Side-chain swaps in a nanobody against the toxin Doc

The site on the toxin Doc poses a mixed chemical problem. Greasy and aromatic side chains lie beside charged ones and exposed backbone, so a binder must cover nonpolar surface while giving partners to the polar groups it buries. All structures and binding effects described here come from computation, and none has been measured in a laboratory.

The target sequence is: MIGSKKEKSITQRRYSMEKFIVKRIIEIHDDIIKEYGGTSGLLTQGTLELLVYKVNREKDVFKQAALTLHTIAAQHPFFDGNKRTAFATAENILRDAGYYLHVDDDEVVNLMQKIAEYKCIVKTIEKWIREKAKATSGPIF

The starting nanobody is: QVQLVESGGGLVQAGGSLRLSCAASGSTLSKKSTGWYRQAPGKQRELVAAITVLGRLYYADSVKGRFTLSRDNAKNTVYLQMNSLKPEDTAVYYCNVASSGDYWGQGTQVTVSS

Modelled complex:
Amino acid sequence: MIGSKKEKSITQRRYSMEKFIVKRIIEIHDDIIKEYGGTSGLLTQGTLELLVYKVNREKDVFKQAALTLHTIAAQHPFFDGNKRTAFATAENILRDAGYYLHVDDDEVVNLMQKIAEYKCIVKTIEKWIREKAKATSGPIF
Amino acid sequence: QVQLVESGGGLVQAGGSLRLSCAASGSTLSKKSTGWYRQAPGKQRELVAAITVLGRLYYADSVKGRFTLSRDNAKNTVYLQMNSLKPEDTAVYYCNVASSGDYWGQGTQVTVSS
């Protein structure tokens, strides 16, 4: 029997980005493959190591998320699930800072495709994130 | 064109429960971030709960542990189960769906008497 995908699976695991490390990104990828299908596998560990180094040196959470989206979606360190893994990892970074992305699937797919084609630089991604991020507390205008 | 219809509001005593529904047409909610918001008279609209495109759930601190957001993709509907209601939860509740515009439903009134 095919089990249903539960909308709470990623939330139930409660990924913490207090330690942004390669192992955590691989765990997110494994969950993405389990939930959405595809072939599990890491092709380029060096890509993830460099991303971790850059993100841990960056203090701006929106730039941290943008670096994550760009690196994983453009450089494809995994066999499958790079776009979803990039997005899920960036969501975790933003969640820990008190934000979620208020977006639809079509605009996410379009952005990830532009990143994969090297048509979208980190600064443009950061601007998009700031526009789509909503605080998880406080007033909404 | 997206249309959102909130329902399930009403008058309830403190400690009671209500379940709000947001039914959508013209848009598939399973592919969009959807949020429940509320606005009390004289106050700004605030986020209550949200579900993202990956199905992740977020709650305002004031409602954590009392409110539960869920989505029924077959009915294209998002729910807000509200338990242990307090007078402070009195507001018009709206759902909002991510799209190329800010689409809001008409809202449903929740009134919690002490």

Residues are numbered sequentially along each chain, without an antibody numbering scheme. Each mutant is built on the running best, initially the starting nanobody, and compared with it. Swaps are always in the binder, and target residues are marked as Doc's.

The first mutant carries L54D in CDR2, where leucine rests against Doc's helical residues Y36, F87 and A88. The swap is expected to reduce affinity. The nanobody adopts a different pose, with the aspartate only grazing Doc's Y118. A carboxylate is costly to strip of water and probably cannot replace leucine on this nonpolar patch.

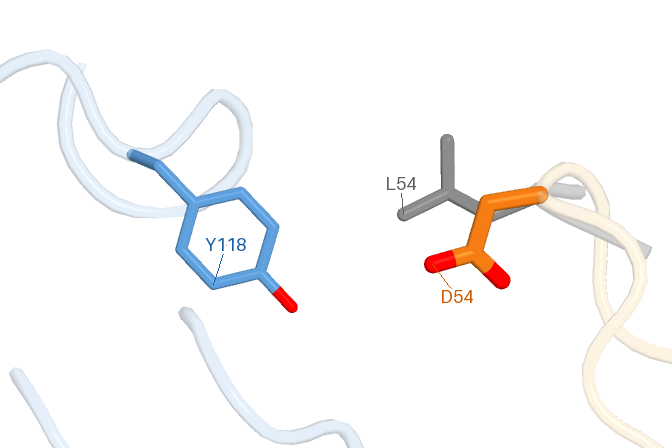
L54D near Doc's Y118, with the old binder laid onto the new pose, the old side chain gray, the new one orange and target residues blue. Throughout, dashed lines are the polar contacts of just the one model drawn; some don't hold up in repeat predictions, and the text doesn't count them.

Y58Q changes a CDR2 tyrosine that lies against Doc's R95, Y100 and T136. The calculation disfavors it and finds no reliable pose. Glutamine can form hydrogen bonds, but it lacks the broad ring that likely suits the flat faces of arginine and tyrosine.

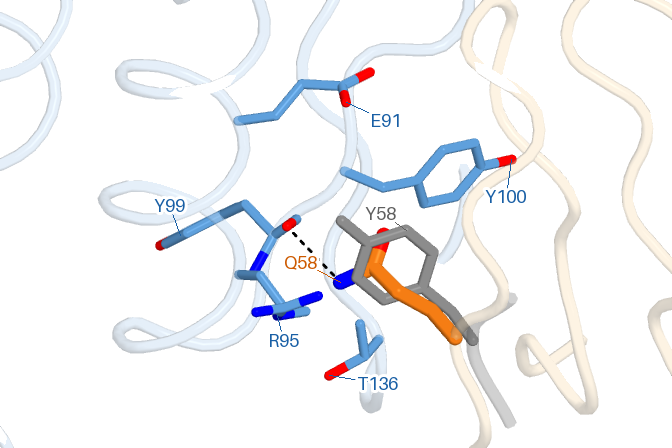
Y58Q with Doc's R95, Y100 and T136.

V53I alters a CDR2 valine in contact with Doc's F87, V103 and D104. It is predicted to be beneficial and becomes the running best. Isoleucine keeps those neighbors and also reaches Doc's V108. Its extra carbon plausibly fills spare hydrophobic space while preserving valine's branched shape.

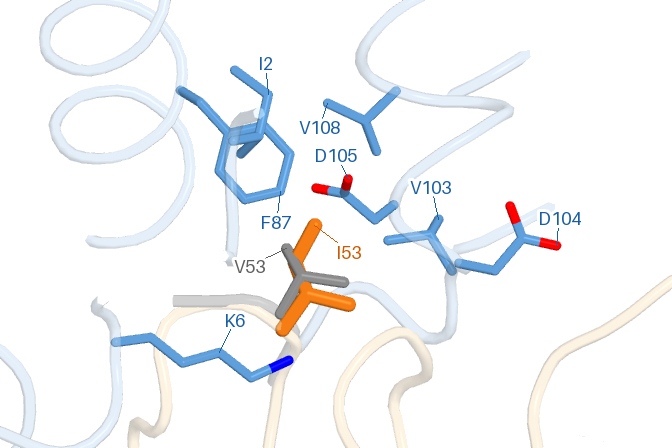
V53I with Doc's F87, V103, D104 and V108.

A50Y replaces a small CDR2 side chain that sits against Doc's Y100. This mutant is expected to reduce affinity. The tyrosine still meets Doc's Y100, but the pose shifts, bringing new contacts such as the binder's L54 with Doc's Y36 and R84. The ring may fit only by displacing the nanobody, at a cost these gains do not repay.

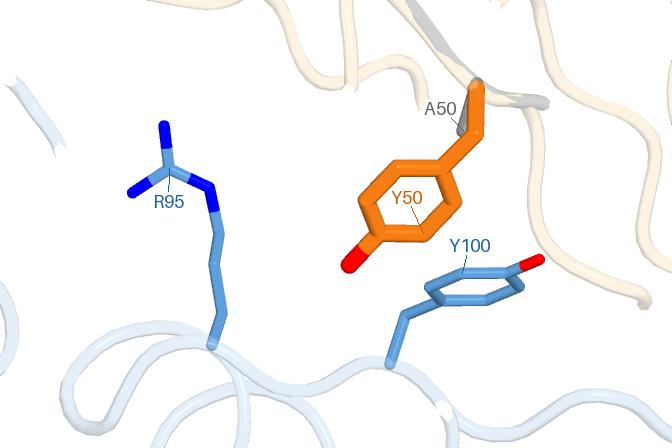
A50Y with Doc's R95 and Y100, the old binder laid onto the new pose.

In T52R, the CDR2 threonine being replaced hydrogen-bonds to Doc's E91 and nestles against that residue and Doc's Y100. The swap is strongly disfavored by the calculation, and no dependable pose emerges. Arginine could pair with glutamate in principle, but it is probably too long for this space.

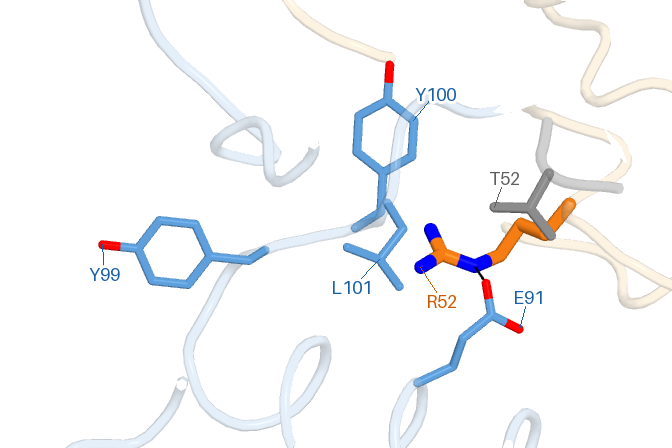
T52R with Doc's E91, Y100 and L101.

A98N lies in CDR3, where alanine touches Doc's H102 and V103 and its backbone hydrogen-bonds to that histidine. The prediction is a large loss of affinity, with no well-defined complex. A larger, polar side chain may crowd a spot where the backbone must come close to the target.

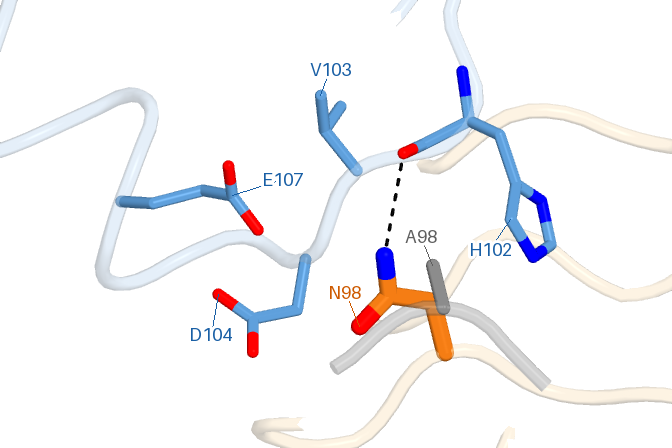
A98N with Doc's H102, V103 and D104.

T52Y returns to the threonine that bonds to Doc's E91 beside Doc's Y100. It is predicted to be strongly deleterious, leaving the pose uncertain. Tyrosine retains a hydroxyl but holds it much farther from the backbone. Taken with the arginine result, this suggests that position 52 has little room for bulk.

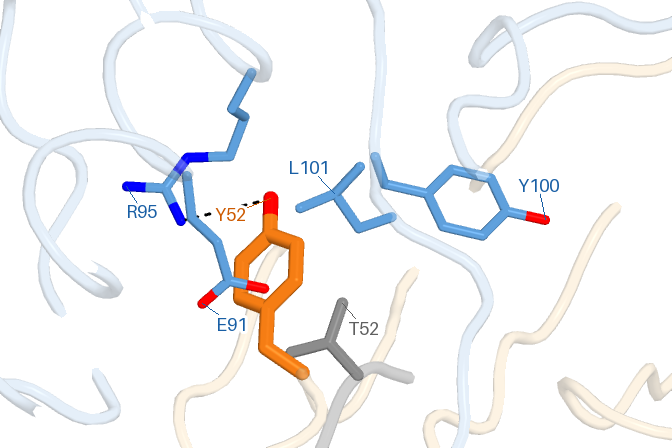
T52Y with Doc's E91, R95 and Y100.

Y58L puts leucine in place of the ring lying against Doc's R95, Y100 and T136. The calculation disfavors this mutant. Leucine keeps Doc's R95 and Y100 but misses T136. Elsewhere, the binder's R56 loses its bond to the backbone of Doc's A88, while the binder's D102 gains polar contacts with Doc's H102 and K134. Since neither glutamine nor leucine matches tyrosine, the ring's breadth seems to matter.

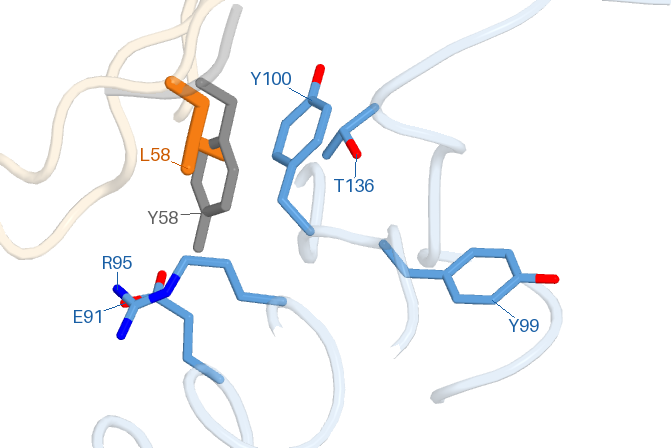
Y58L with Doc's R95, Y100 and T136.

S30P changes a CDR1 serine that has no persistent contact with Doc. It is predicted to be neutral and is not carried forward. Proline makes no lasting contact either, and any stiffening of the loop brings no apparent benefit.

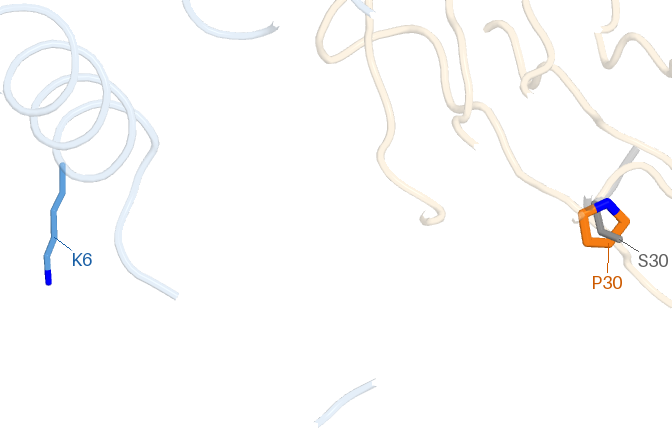
S30P near Doc's K6.

S33N affects a CDR1 serine that lies against Doc's H102, hydrogen-bonds to the backbone of Doc's L101 and V103, and pairs its own backbone with that valine's. The swap is expected to reduce affinity sharply, and the model cannot settle on a pose. Backbone pairing holds the chains close, likely leaving room for a hydroxyl but not an amide.

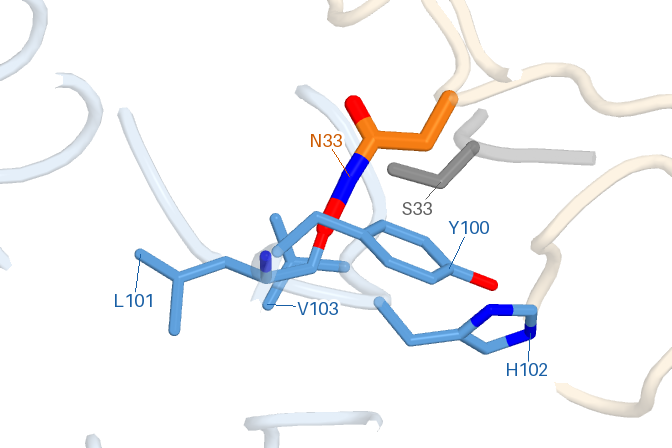
S33N with Doc's L101, H102 and V103.

L54K revisits the leucine, which in the running best touches Doc's F87 and A88. The calculation strongly disfavors it and yields no trustworthy pose. With aspartate also disfavored, the likely problem is placing charge of either sign on a hydrophobic surface.

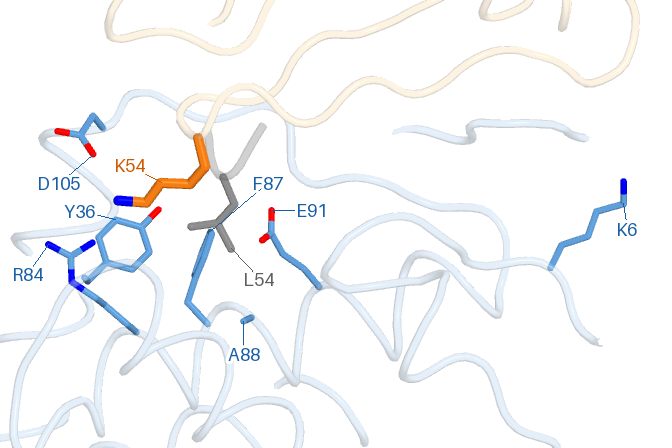
L54K with Doc's Y36, F87 and A88.

R56H replaces a CDR2 arginine that forms a salt bridge with Doc's E91 and hydrogen-bonds to Doc's N92 and the backbone of A88. It is expected to enhance affinity and joins V53I in the running best. Histidine hydrogen-bonds to Doc's E91 and leans on I10 and Q12 in the target's N-terminal segment. The binder's G55 gains a backbone bond to Doc's I10, although the binder's D72 comes near the like-charged E7 of Doc. The compact ring may let that segment settle against CDR2, outweighing the lost salt bridge.

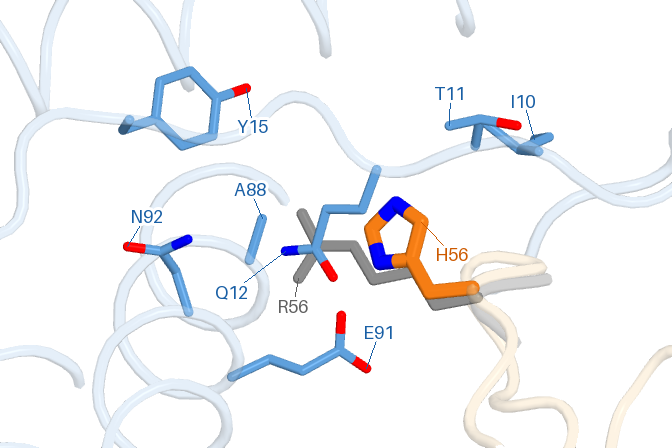
R56H with Doc's I10, Q12 and E91.

The next mutant combines K32H and A98G. The CDR1 lysine forms a salt bridge with Doc's D104, and the CDR3 alanine touches Doc's H102 and V103. The pair is favored by the calculation, and both swaps enter the running best. Histidine stays against Doc's D104 without the salt bridge, and glycine gives up the side-chain packing but keeps the backbone bond to Doc's H102. The binder's S33 and the backbone of its V97 gain hydrogen bonds to that histidine, while the bonds from S33 to Doc's L101 and from G55 to Doc's I10 disappear. A closer fit around Doc's H102 may explain the gain, but neither swap can be credited alone.

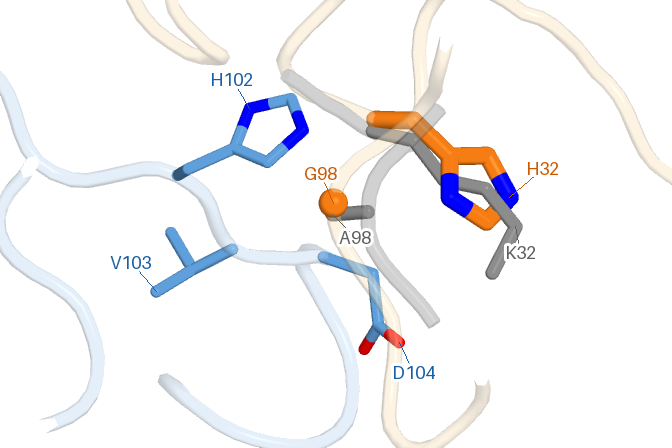
K32H and A98G with Doc's H102, V103 and D104.

I53Y and G55S come together in CDR2. The isoleucine now lies among Doc's I2, G3, F87, V103, D104 and V108 and makes a backbone bond with Doc's S4, while the glycine backbone bonds to Doc's S9. This mutant is predicted to be strongly deleterious, with no convincing pose. Tyrosine may overfill the pocket, or serine may disturb a turn that relies on glycine, and the two effects cannot be separated.

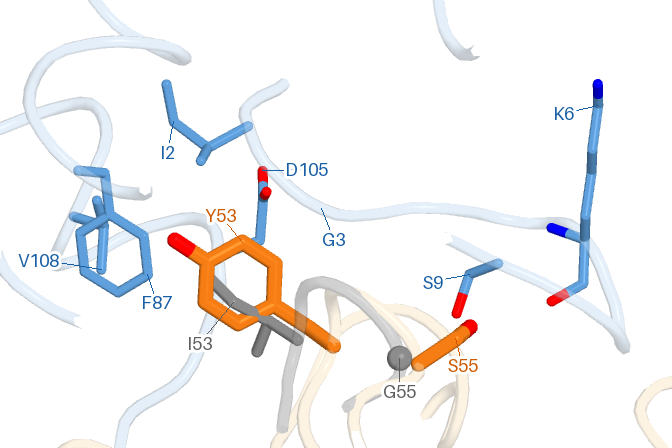
I53Y and G55S with Doc's I2, S9, F87 and V108, the mutant laid onto the earlier design's pose.

L54E changes the leucine that now contacts Doc's I2 as well as F87 and A88. Affinity is expected to fall steeply, and no reliable pose is found. Glutamate reaches farther than aspartate but presumably meets the same difficulty as both earlier swaps here, a charge among nonpolar neighbors.

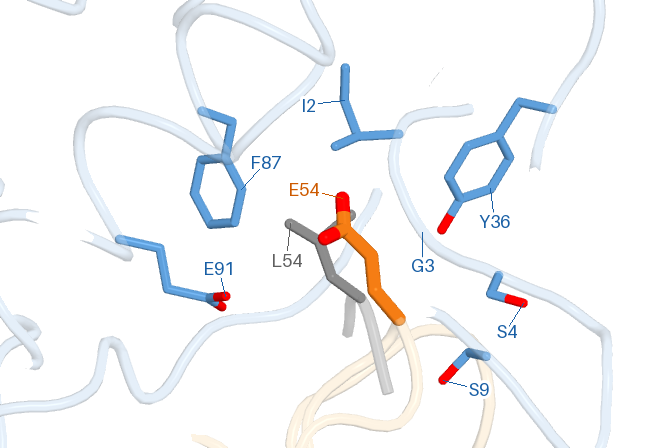
L54E with Doc's I2, Y36 and F87, the mutant laid onto the earlier design's pose.

K31Y is paired with S33H in CDR1. The lysine bonds to Doc's D105 backbone to backbone, and the serine bonds to Doc's H102 and the backbone of V103. The calculation strongly disfavors the pair and leaves its placement unresolved. Crowding at position 33 would agree with the S33N result, although the tyrosine may also contribute.

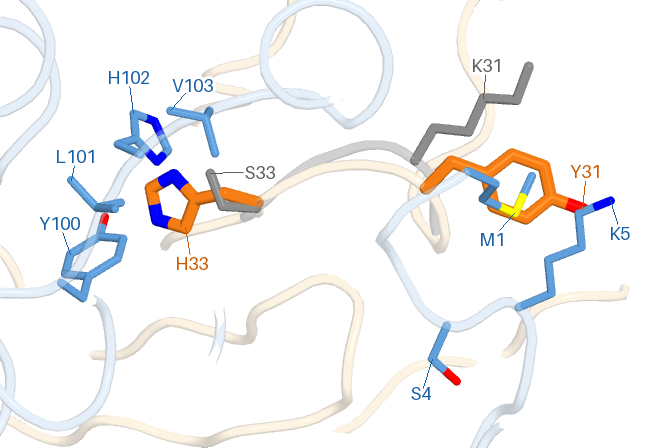
K31Y and S33H with Doc's K5, H102 and V103, the mutant laid onto the earlier design's pose.

D102S removes a charge from the binder's CDR3, at a position with no stable contact to Doc in the running best. It is predicted to be neutral and is not kept. Serine also stays clear of the target, which probably explains the indifference.

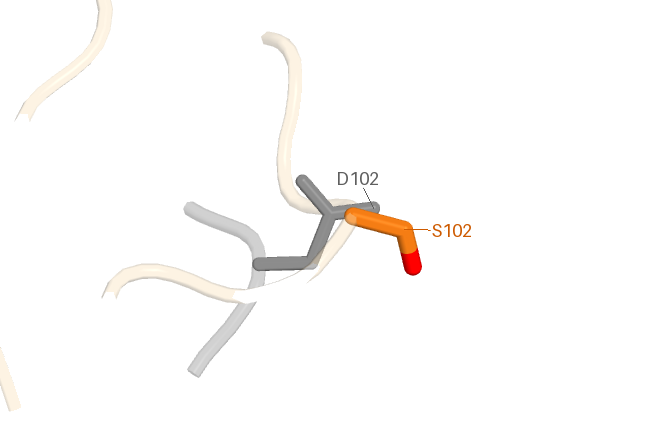
D102S, with no target residue close enough to be drawn.

V97H alters a CDR3 valine whose backbone hydrogen-bonds to Doc's H102. It is expected to reduce affinity greatly. That bond survives, so the contacts do not explain the loss. Valine may help shape the loop in a way histidine cannot.

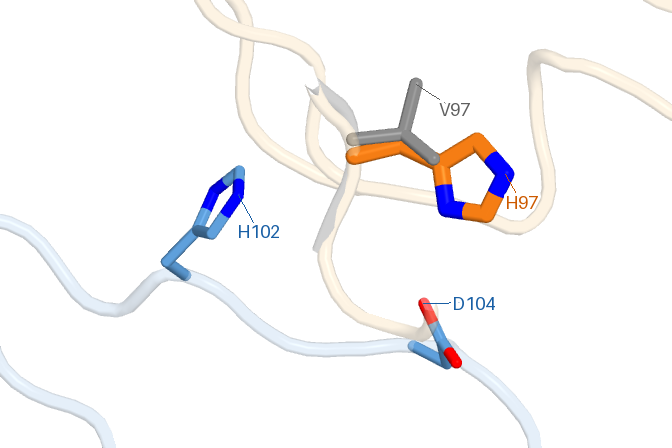
V97H with Doc's H102 and D104.

The overall best design carries K32H, V53I, R56H and A98G. The calculation favors it far above the starting nanobody and models its interface with confidence.

Its sequence is: QVQLVESGGGLVQAGGSLRLSCAASGSTLSKHSTGWYRQAPGKQRELVAAITILGHLYYADSVKGRFTLSRDNAKNTVYLQMNSLKPEDTAVYYCNVGSSGDYWGQGTQVTVSS

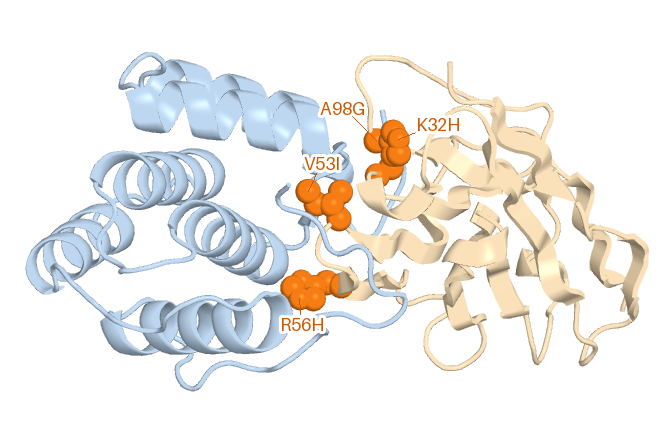
The whole final complex, with Doc pale blue, the binder pale orange and the side chains that differ from the start as orange spheres.

Against this target, the predictions favor medium-sized aliphatic side chains at binder positions 53 and 54, covering the patch around Doc's F87. Beside them, they favor a short hydrogen-bonding threonine at 52 and histidine at 56, both engaging Doc's E91, with the histidine also meeting the N-terminal segment. Doc's Y100 is best served by a small alanine at 50 and a broad tyrosine at 58. The binder's framework residues Y37, Q44, R45, L47 and W104 extend the modelled interface over Doc's Y100 and C-terminal tail, though none was varied.

Around Doc's H102 to D105, the predictions favor a close approach with backbone hydrogen bonds, using serine at binder position 33, valine at 97, and glycine at 98 together with histidine at 32. They argue against charge at 54, loss of the ring at 58, and larger side chains at 33, 50, 52, 97 or 98. Positions 30 and 102, which lack lasting contacts, appear to offer little. Overall, the calculation favors a snug fit, even where it comes at the cost of a salt bridge.